Side-chain swaps in a nanobody designed against an anti-sigma factor antagonist

The target is an anti-sigma factor antagonist from Gemmatimonadota: MNVETSVSGTTAVATVSGRVDSANAKDFDQALRAIIDQGVSGLVVDCSGLKYMSSAGLRVLLIAIRKTNAAGGGLALCRVPEHIREVLEVSGFVRLTKVFDTPEDAQASFSG

The starting nanobody, numbered sequentially rather than by an antibody scheme, is: EVQLVESGGGLVQAGGSLRLSCVASGIDISDRLMAWYRQPPGNERDWVATILDEWVAEADSVKGRFTVSRDNAKNTLYLQMNSLEPEDTATYYCWDFDDRIWGQGTLVTVSS

All structures and outcomes described here are computed predictions about the interface, not measurements.

The first variant combines A57W and R100K. The binder's A57, in CDR2, has no stable target contact, while R100, in CDR3, rests against target V87. The predicted grip tightens, and this variant becomes the baseline. W57 lies against target L62, G92, F93 and L96 and hydrogen bonds to the backbone of S91 and G92, while binder W55 trades target F93 and L96 for I63 and R66. Since K100 only grazes V87, burial of the new ring is the likelier cause, though neither swap is tested alone.

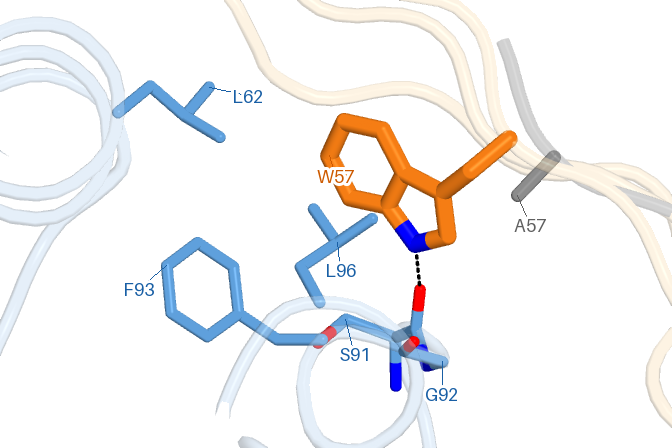
A57W beside target L62, S91, G92, F93 and L96, with the old side chain gray, the new one orange and target residues blue. Only one of the repeated predictions is pictured each time, with dashes for its possible hydrogen bonds; the text counts only contacts that most of the models share.

The next variant pairs L52K with F97T. Binder L52 touches target L58, R59 and L62, and F97 covers target S54, S55, L58, V87 and S91. In this model, the pair appears to leave the nanobody far worse at binding. T97 keeps only faint contact, and K52 brings a positive charge near target R59. The contacts do not settle whether one swap or the combination is responsible.

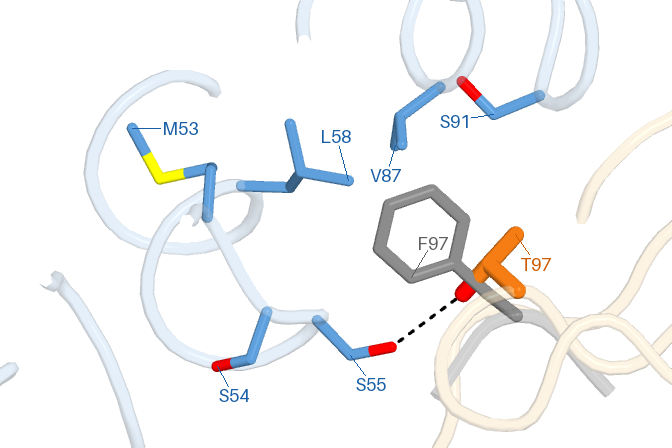
F97T beside target S54, S55, L58, V87 and S91.

R32K, L33T and L52G come together. Binder R32 grazes target S55, L33 bonds to S55 through its backbone and touches target S91, and L52 meets the target helix bearing L58. Should these swaps be made, recognition is predicted to deteriorate sharply. No reliable pose emerges, perhaps because shrinking both leucines removes too much nonpolar surface.

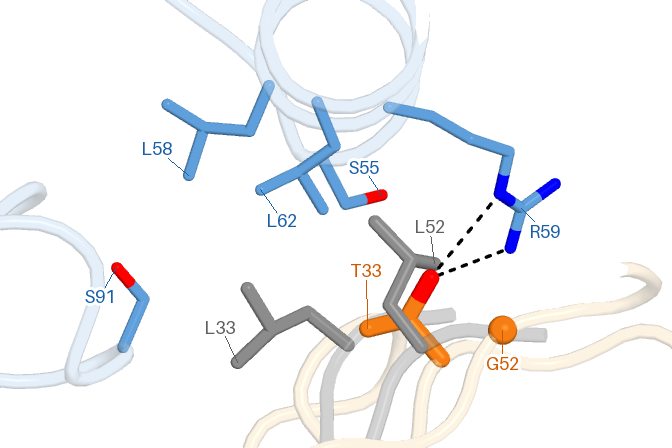
L33T and L52G beside target S55, L58, R59, L62 and S91.

W55F alters a ring lying against target L62, I63 and R66, while K100D reverses a charge just within reach of target V87. Grafting both onto the baseline leaves its modelled grip about the same, and neither is retained. F55 keeps the tryptophan's partners and D100 makes no lasting contact, suggesting that the smaller ring suffices and the lysine contributes little.

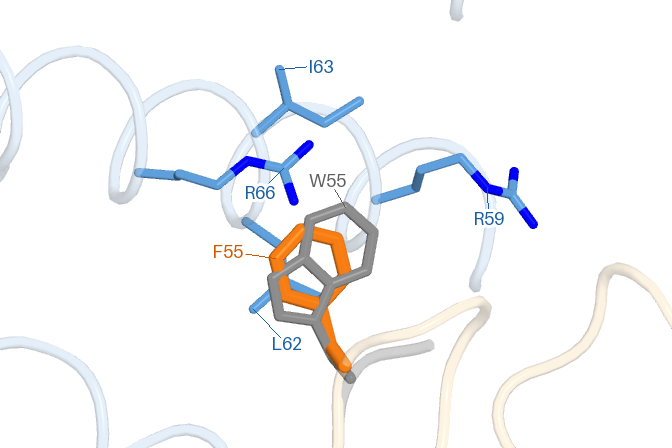
W55F beside target R59, L62, I63 and R66.

The binder is next altered by R32H, at the fringe of target S55, and again by W55F, against target L62, I63 and R66. Its predicted grip stays much as it was, and the baseline stands. Both new residues keep the old contacts, which probably explains the tolerance, although binder F97 slips off target S91.

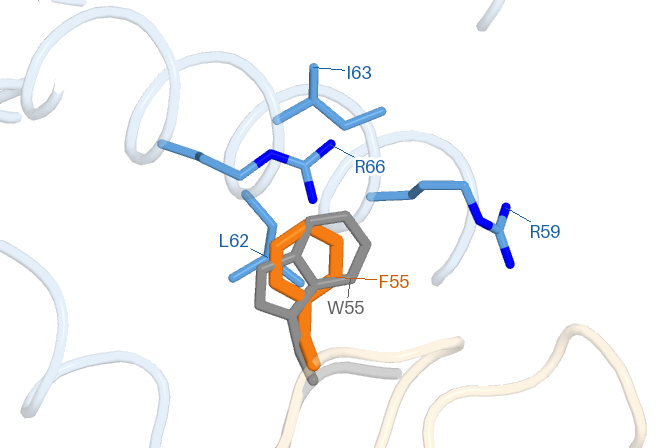
W55F with target R59, L62, I63 and R66.

W55F then joins V56T and F97A. Binder V56 has no regular partner, whereas F97 spans the target surface between S55 and V87. The three swaps appear, in the model, to leave binding no better or worse, and none is kept. A97 merely brushes S55, F55 lacks the contact with target I63, and binder E54 loses its salt bridge to target R66. A new hydrogen bond from binder W47 to the backbone of target S91 may compensate, or F97 may matter less than its broad contact suggests.

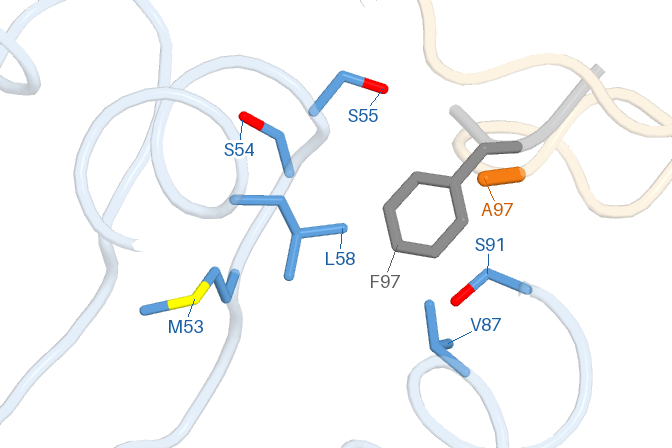
F97A beside target S54, S55, L58, V87 and S91.

L52Y and W55Y replace residues that together cover the target helix from L58 to R66. With both made, recognition is expected to deteriorate greatly. The tyrosines still reach that helix, but binder D31 and L33 lose their backbone hydrogen bonds to target R59 and S55, and E54 its bridge to target R66. The hydroxyl-bearing rings may fit only by displacing their neighbours.

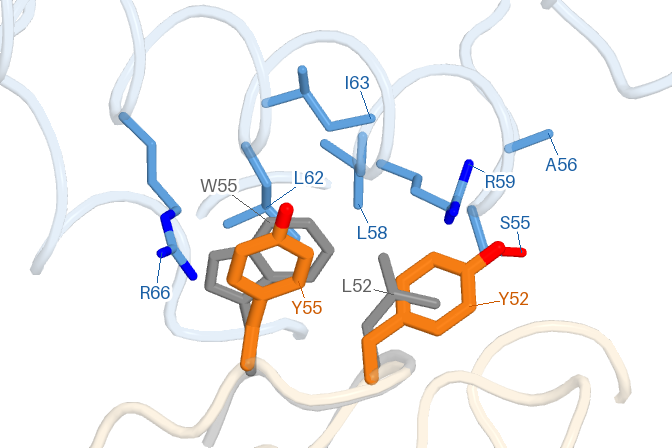
L52Y and W55Y beside target S55, L58, R59, L62, I63 and R66.

R32S shortens a residue that skims target S55, and D53R replaces an aspartate salt-bridged to target R59. Adding them to the baseline loosens its predicted grip. S32 has no steady partner, R53 sits against R59, and the backbone bonds from binder D31 and L33 disappear. Turning an attraction into a repulsion is the probable cost.

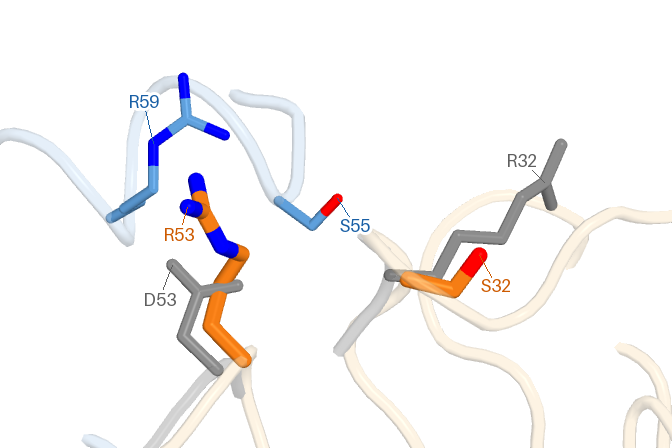
D53R and R32S beside target S55 and R59.

The binder is altered by A59G, where alanine lightly meets target R95, and F97L, where the ring reaches from target S55 to V87. Its computed grip is essentially unchanged, so the baseline remains. L97 retains only V87, again suggesting that the full ring is dispensable in this background.

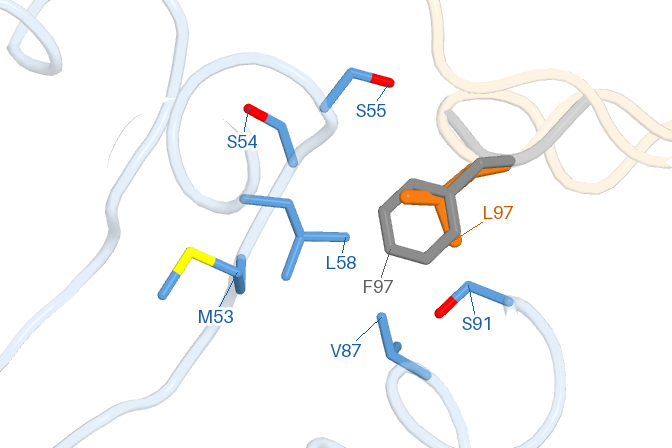
F97L beside target S54, S55, L58, V87 and S91.

W57L replaces the ring seated among target L62, G92, F93 and L96, and K100L the lysine near target V87. In this model, they appear to make a worse binder. L100 settles against V87, but L57 touches only target R95 and L96, and its bonds to the target backbone are gone. The decline plausibly arises because leucine has neither tryptophan's broad face nor its ring NH.

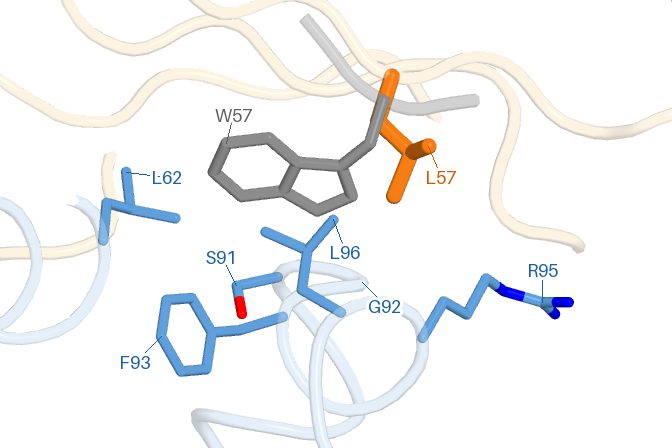
W57L beside target L62, S91, G92, F93, R95 and L96.

Another variant combines L33V, L52K and W55F. Binder L33 contacts target S55 and S91, while L52 and W55 line the target helix from L58 to R66. Should all three be made, recognition is predicted to improve, and this becomes the new baseline. V33 keeps the backbone bond and lies against target S55 and L58, K52 runs along S55, R59 and L62, and F55 preserves its contacts. Binder E54 gains a salt bridge to target R59 and W47 a bond to the backbone of target S91, although binder D31 loses its bond to R59. The acidic neighbours of K52 may offset its closeness to R59. Because L52K fared badly alongside F97T, its effect probably depends on context, and no single swap earns the credit.

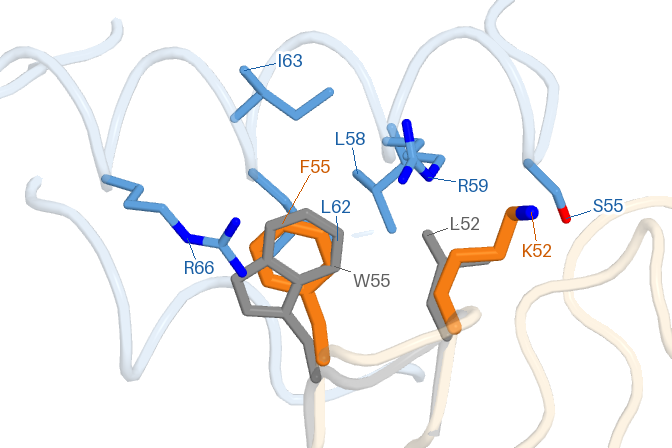
L52K and W55F beside target S55, L58, R59, L62, I63 and R66.

F55Y and F97L change the rings facing target L62 and V87 respectively, while D98V replaces an aspartate that touches target S54 and hydrogen bonds to both backbone and side chain of S55. Grafting them onto the new baseline greatly loosens its predicted grip. The binder cannot be placed with confidence. Valine's inability to accept those bonds is one plausible cause.

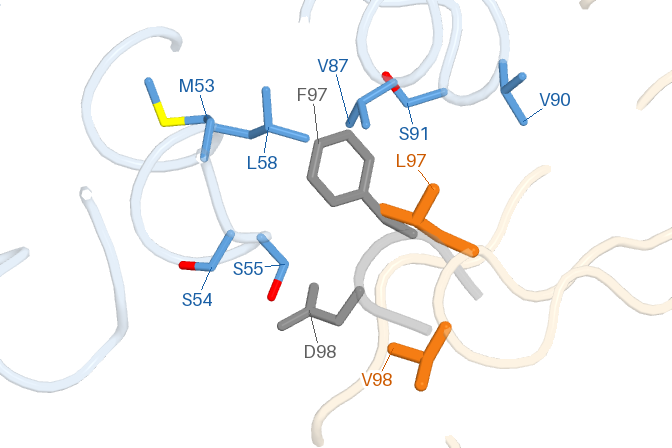
F97L and D98V beside target S54, S55, L58, V87 and S91.

The binder is altered by E54Q, neutralising the partner of target R59 and R66, and W95D, replacing a ring that rests on target V90 and S91. Its modelled grip is severely weakened, and the pose is uncertain. Lost salt bridges and a charge placed beside nonpolar V90 could both contribute.

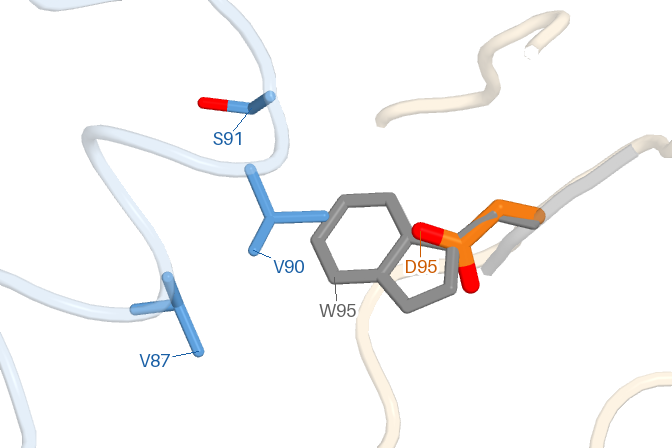
W95D, overlaid on the baseline pose, beside target V87, V90 and S91.

K52M, F55M and K100R change residues lying against target R59, I63 and V87 respectively. The model suggests that they leave the nanobody much worse at binding. R100 keeps V87 and M52 reaches target L58, but M55 leaves I63 and R66 for target L96. Binder D53 no longer presses against R59, and E54 loses its bridge to it. The flexible methionines may unsettle the loop that presents these acids.

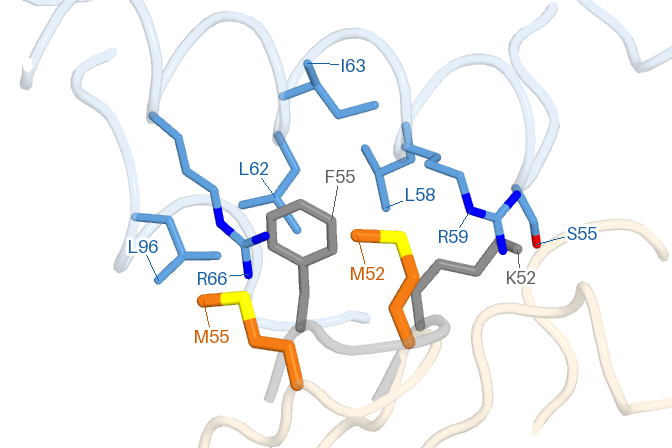
K52M and F55M beside target L58, R59, L62, I63, R66 and L96.

V33Y enlarges the residue against target S55 and L58, and F55L removes the ring against target L62, I63 and R66. If both are made, predicted recognition deteriorates steeply. The pose shifts, with Y33 reaching target V87 and S91, L55 moving toward target L58 and R59, and binder Y37 no longer nestling against target V90. Tyrosine may be too bulky for the original arrangement.

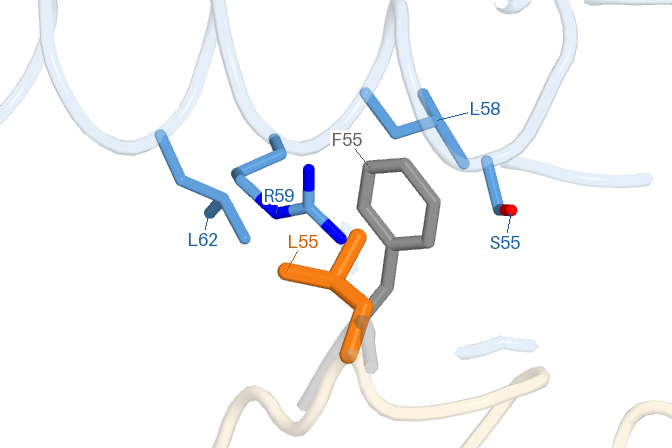
F55L beside target S55, L58, R59 and L62, with the baseline binder overlaid on the new pose.

D31E, D98P and K100Y follow. Binder D31 grazes target S55, D98 hydrogen bonds to it, and K100 now rests on target V87. Introducing them loosens the baseline's computed grip considerably. Y100 adds contact with target E86, but P98 only brushes target Y52 and S55. The bonds to S55 from binder positions 98 and 33 vanish, which a new one from the F97 backbone apparently cannot repay.

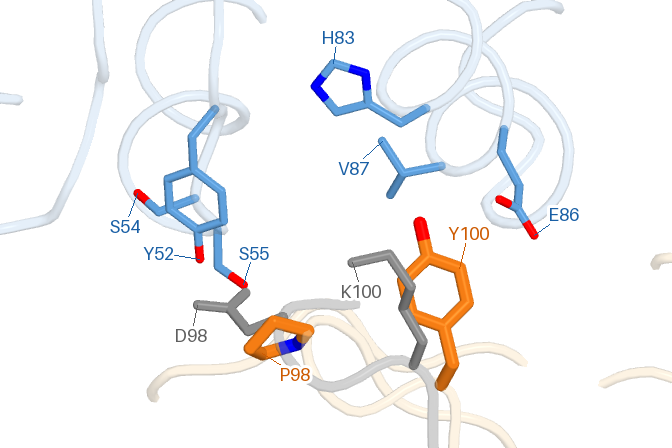
D98P and K100Y beside target Y52, S54, S55, E86 and V87.

The binder is altered by V33H, F97Y and D98L, all at residues touching target S55. Its expected grip is greatly reduced, and no trustworthy pose is found. Leucine cannot reproduce the aspartate's hydrogen bonds, and the larger residues at 33 and 97 may add crowding.

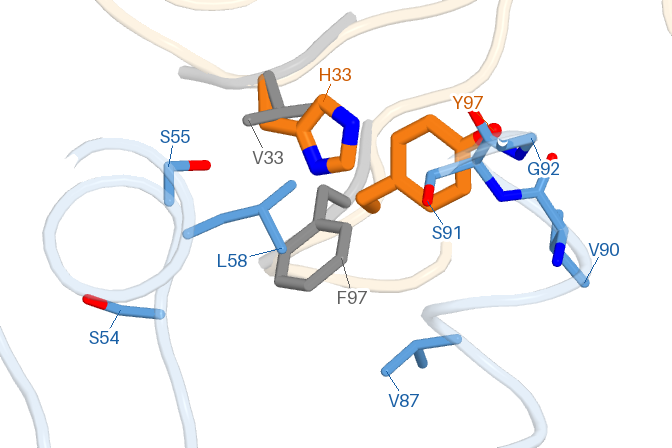
F97Y and V33H, overlaid on the baseline pose, beside target S55, L58, V87 and S91.

V33I, F55M and A59G change residues that respectively meet target L58, cover target I63 and graze target R95. In this model, they appear to leave binding far poorer. There is no dependable pose to explain why, although methionine at 55 also featured in an earlier steep decline.

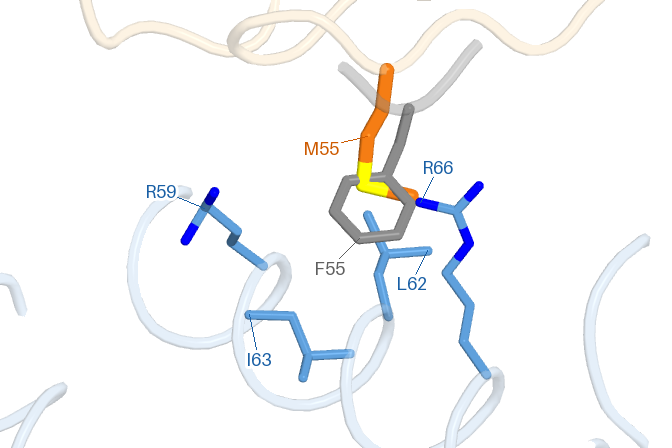
F55M beside target R59, L62, I63 and R66.

R32T, D53H and D98V affect a glancing contact with target S55, a salt bridge to target R59 and the aspartate's hydrogen bonds to S55. Should they be made, recognition is predicted to deteriorate drastically. The binder's placement is unresolved, possibly because two polar anchors are removed at once.

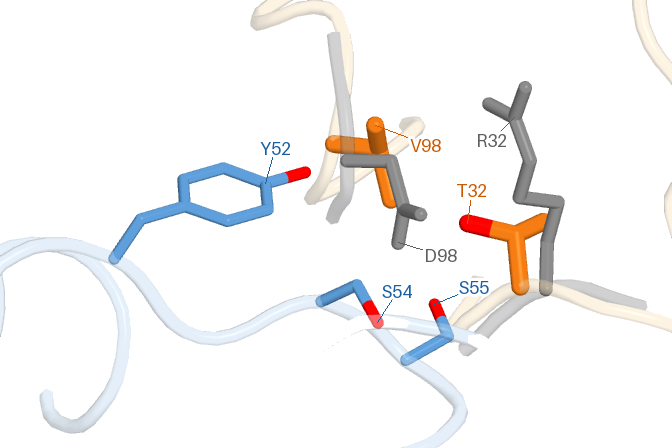
D98V and R32T, overlaid on the baseline pose, beside target Y52, S54 and S55.

The best design overall carries L33V, L52K, W55F, A57W and R100K. Its interface is modelled with confidence, and it is predicted to bind far better than the starting nanobody: EVQLVESGGGLVQAGGSLRLSCVASGIDISDRVMAWYRQPPGNERDWVATIKDEFVWEADSVKGRFTVSRDNAKNTLYLQMNSLEPEDTATYYCWDFDDKIWGQGTLVTVSS

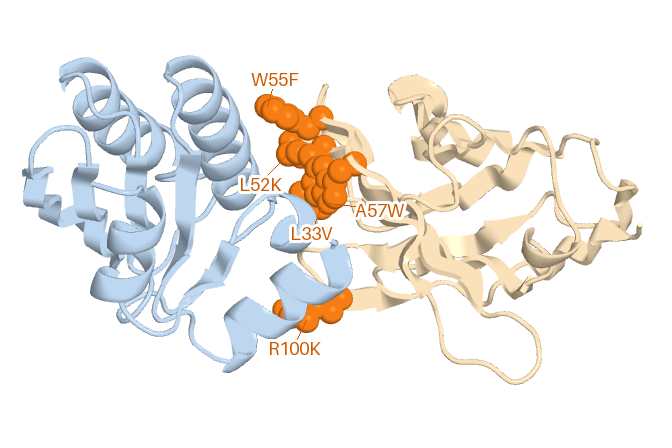
The final complex, with the target pale blue, the binder pale orange and side chains that differ from the start as orange spheres.

Taken together, the predictions favor a binder that covers this target's nonpolar surface with rings and meets its polar groups with acids. Tryptophan suits binder position 57, where it covers target L62, F93 and L96 and bonds to the backbone at S91 and G92. Phenylalanine or tryptophan suits position 55, against target L62, I63 and R66. Binder D53 and E54 answer target R59 and R66, while D98 and the backbone of a compact residue at 33 hold target S55. Binder Y37, W47, T50, W95 and W102 surround target V90 and S91, although only W95 is varied here. Positions 32 and 100 appear comparatively permissive, whereas lysine at 52 and a smaller residue at 97 are accepted only in some combinations.

The predictions disfavor removing the acids at 53, 54 or 98, replacing the tryptophans at 57 or 95, putting a ring at 33, glycine, tyrosine or methionine at 52, and methionine, leucine or tyrosine at 55. Each of these swaps is seen only alongside others, so the preferences remain inferences from combinations.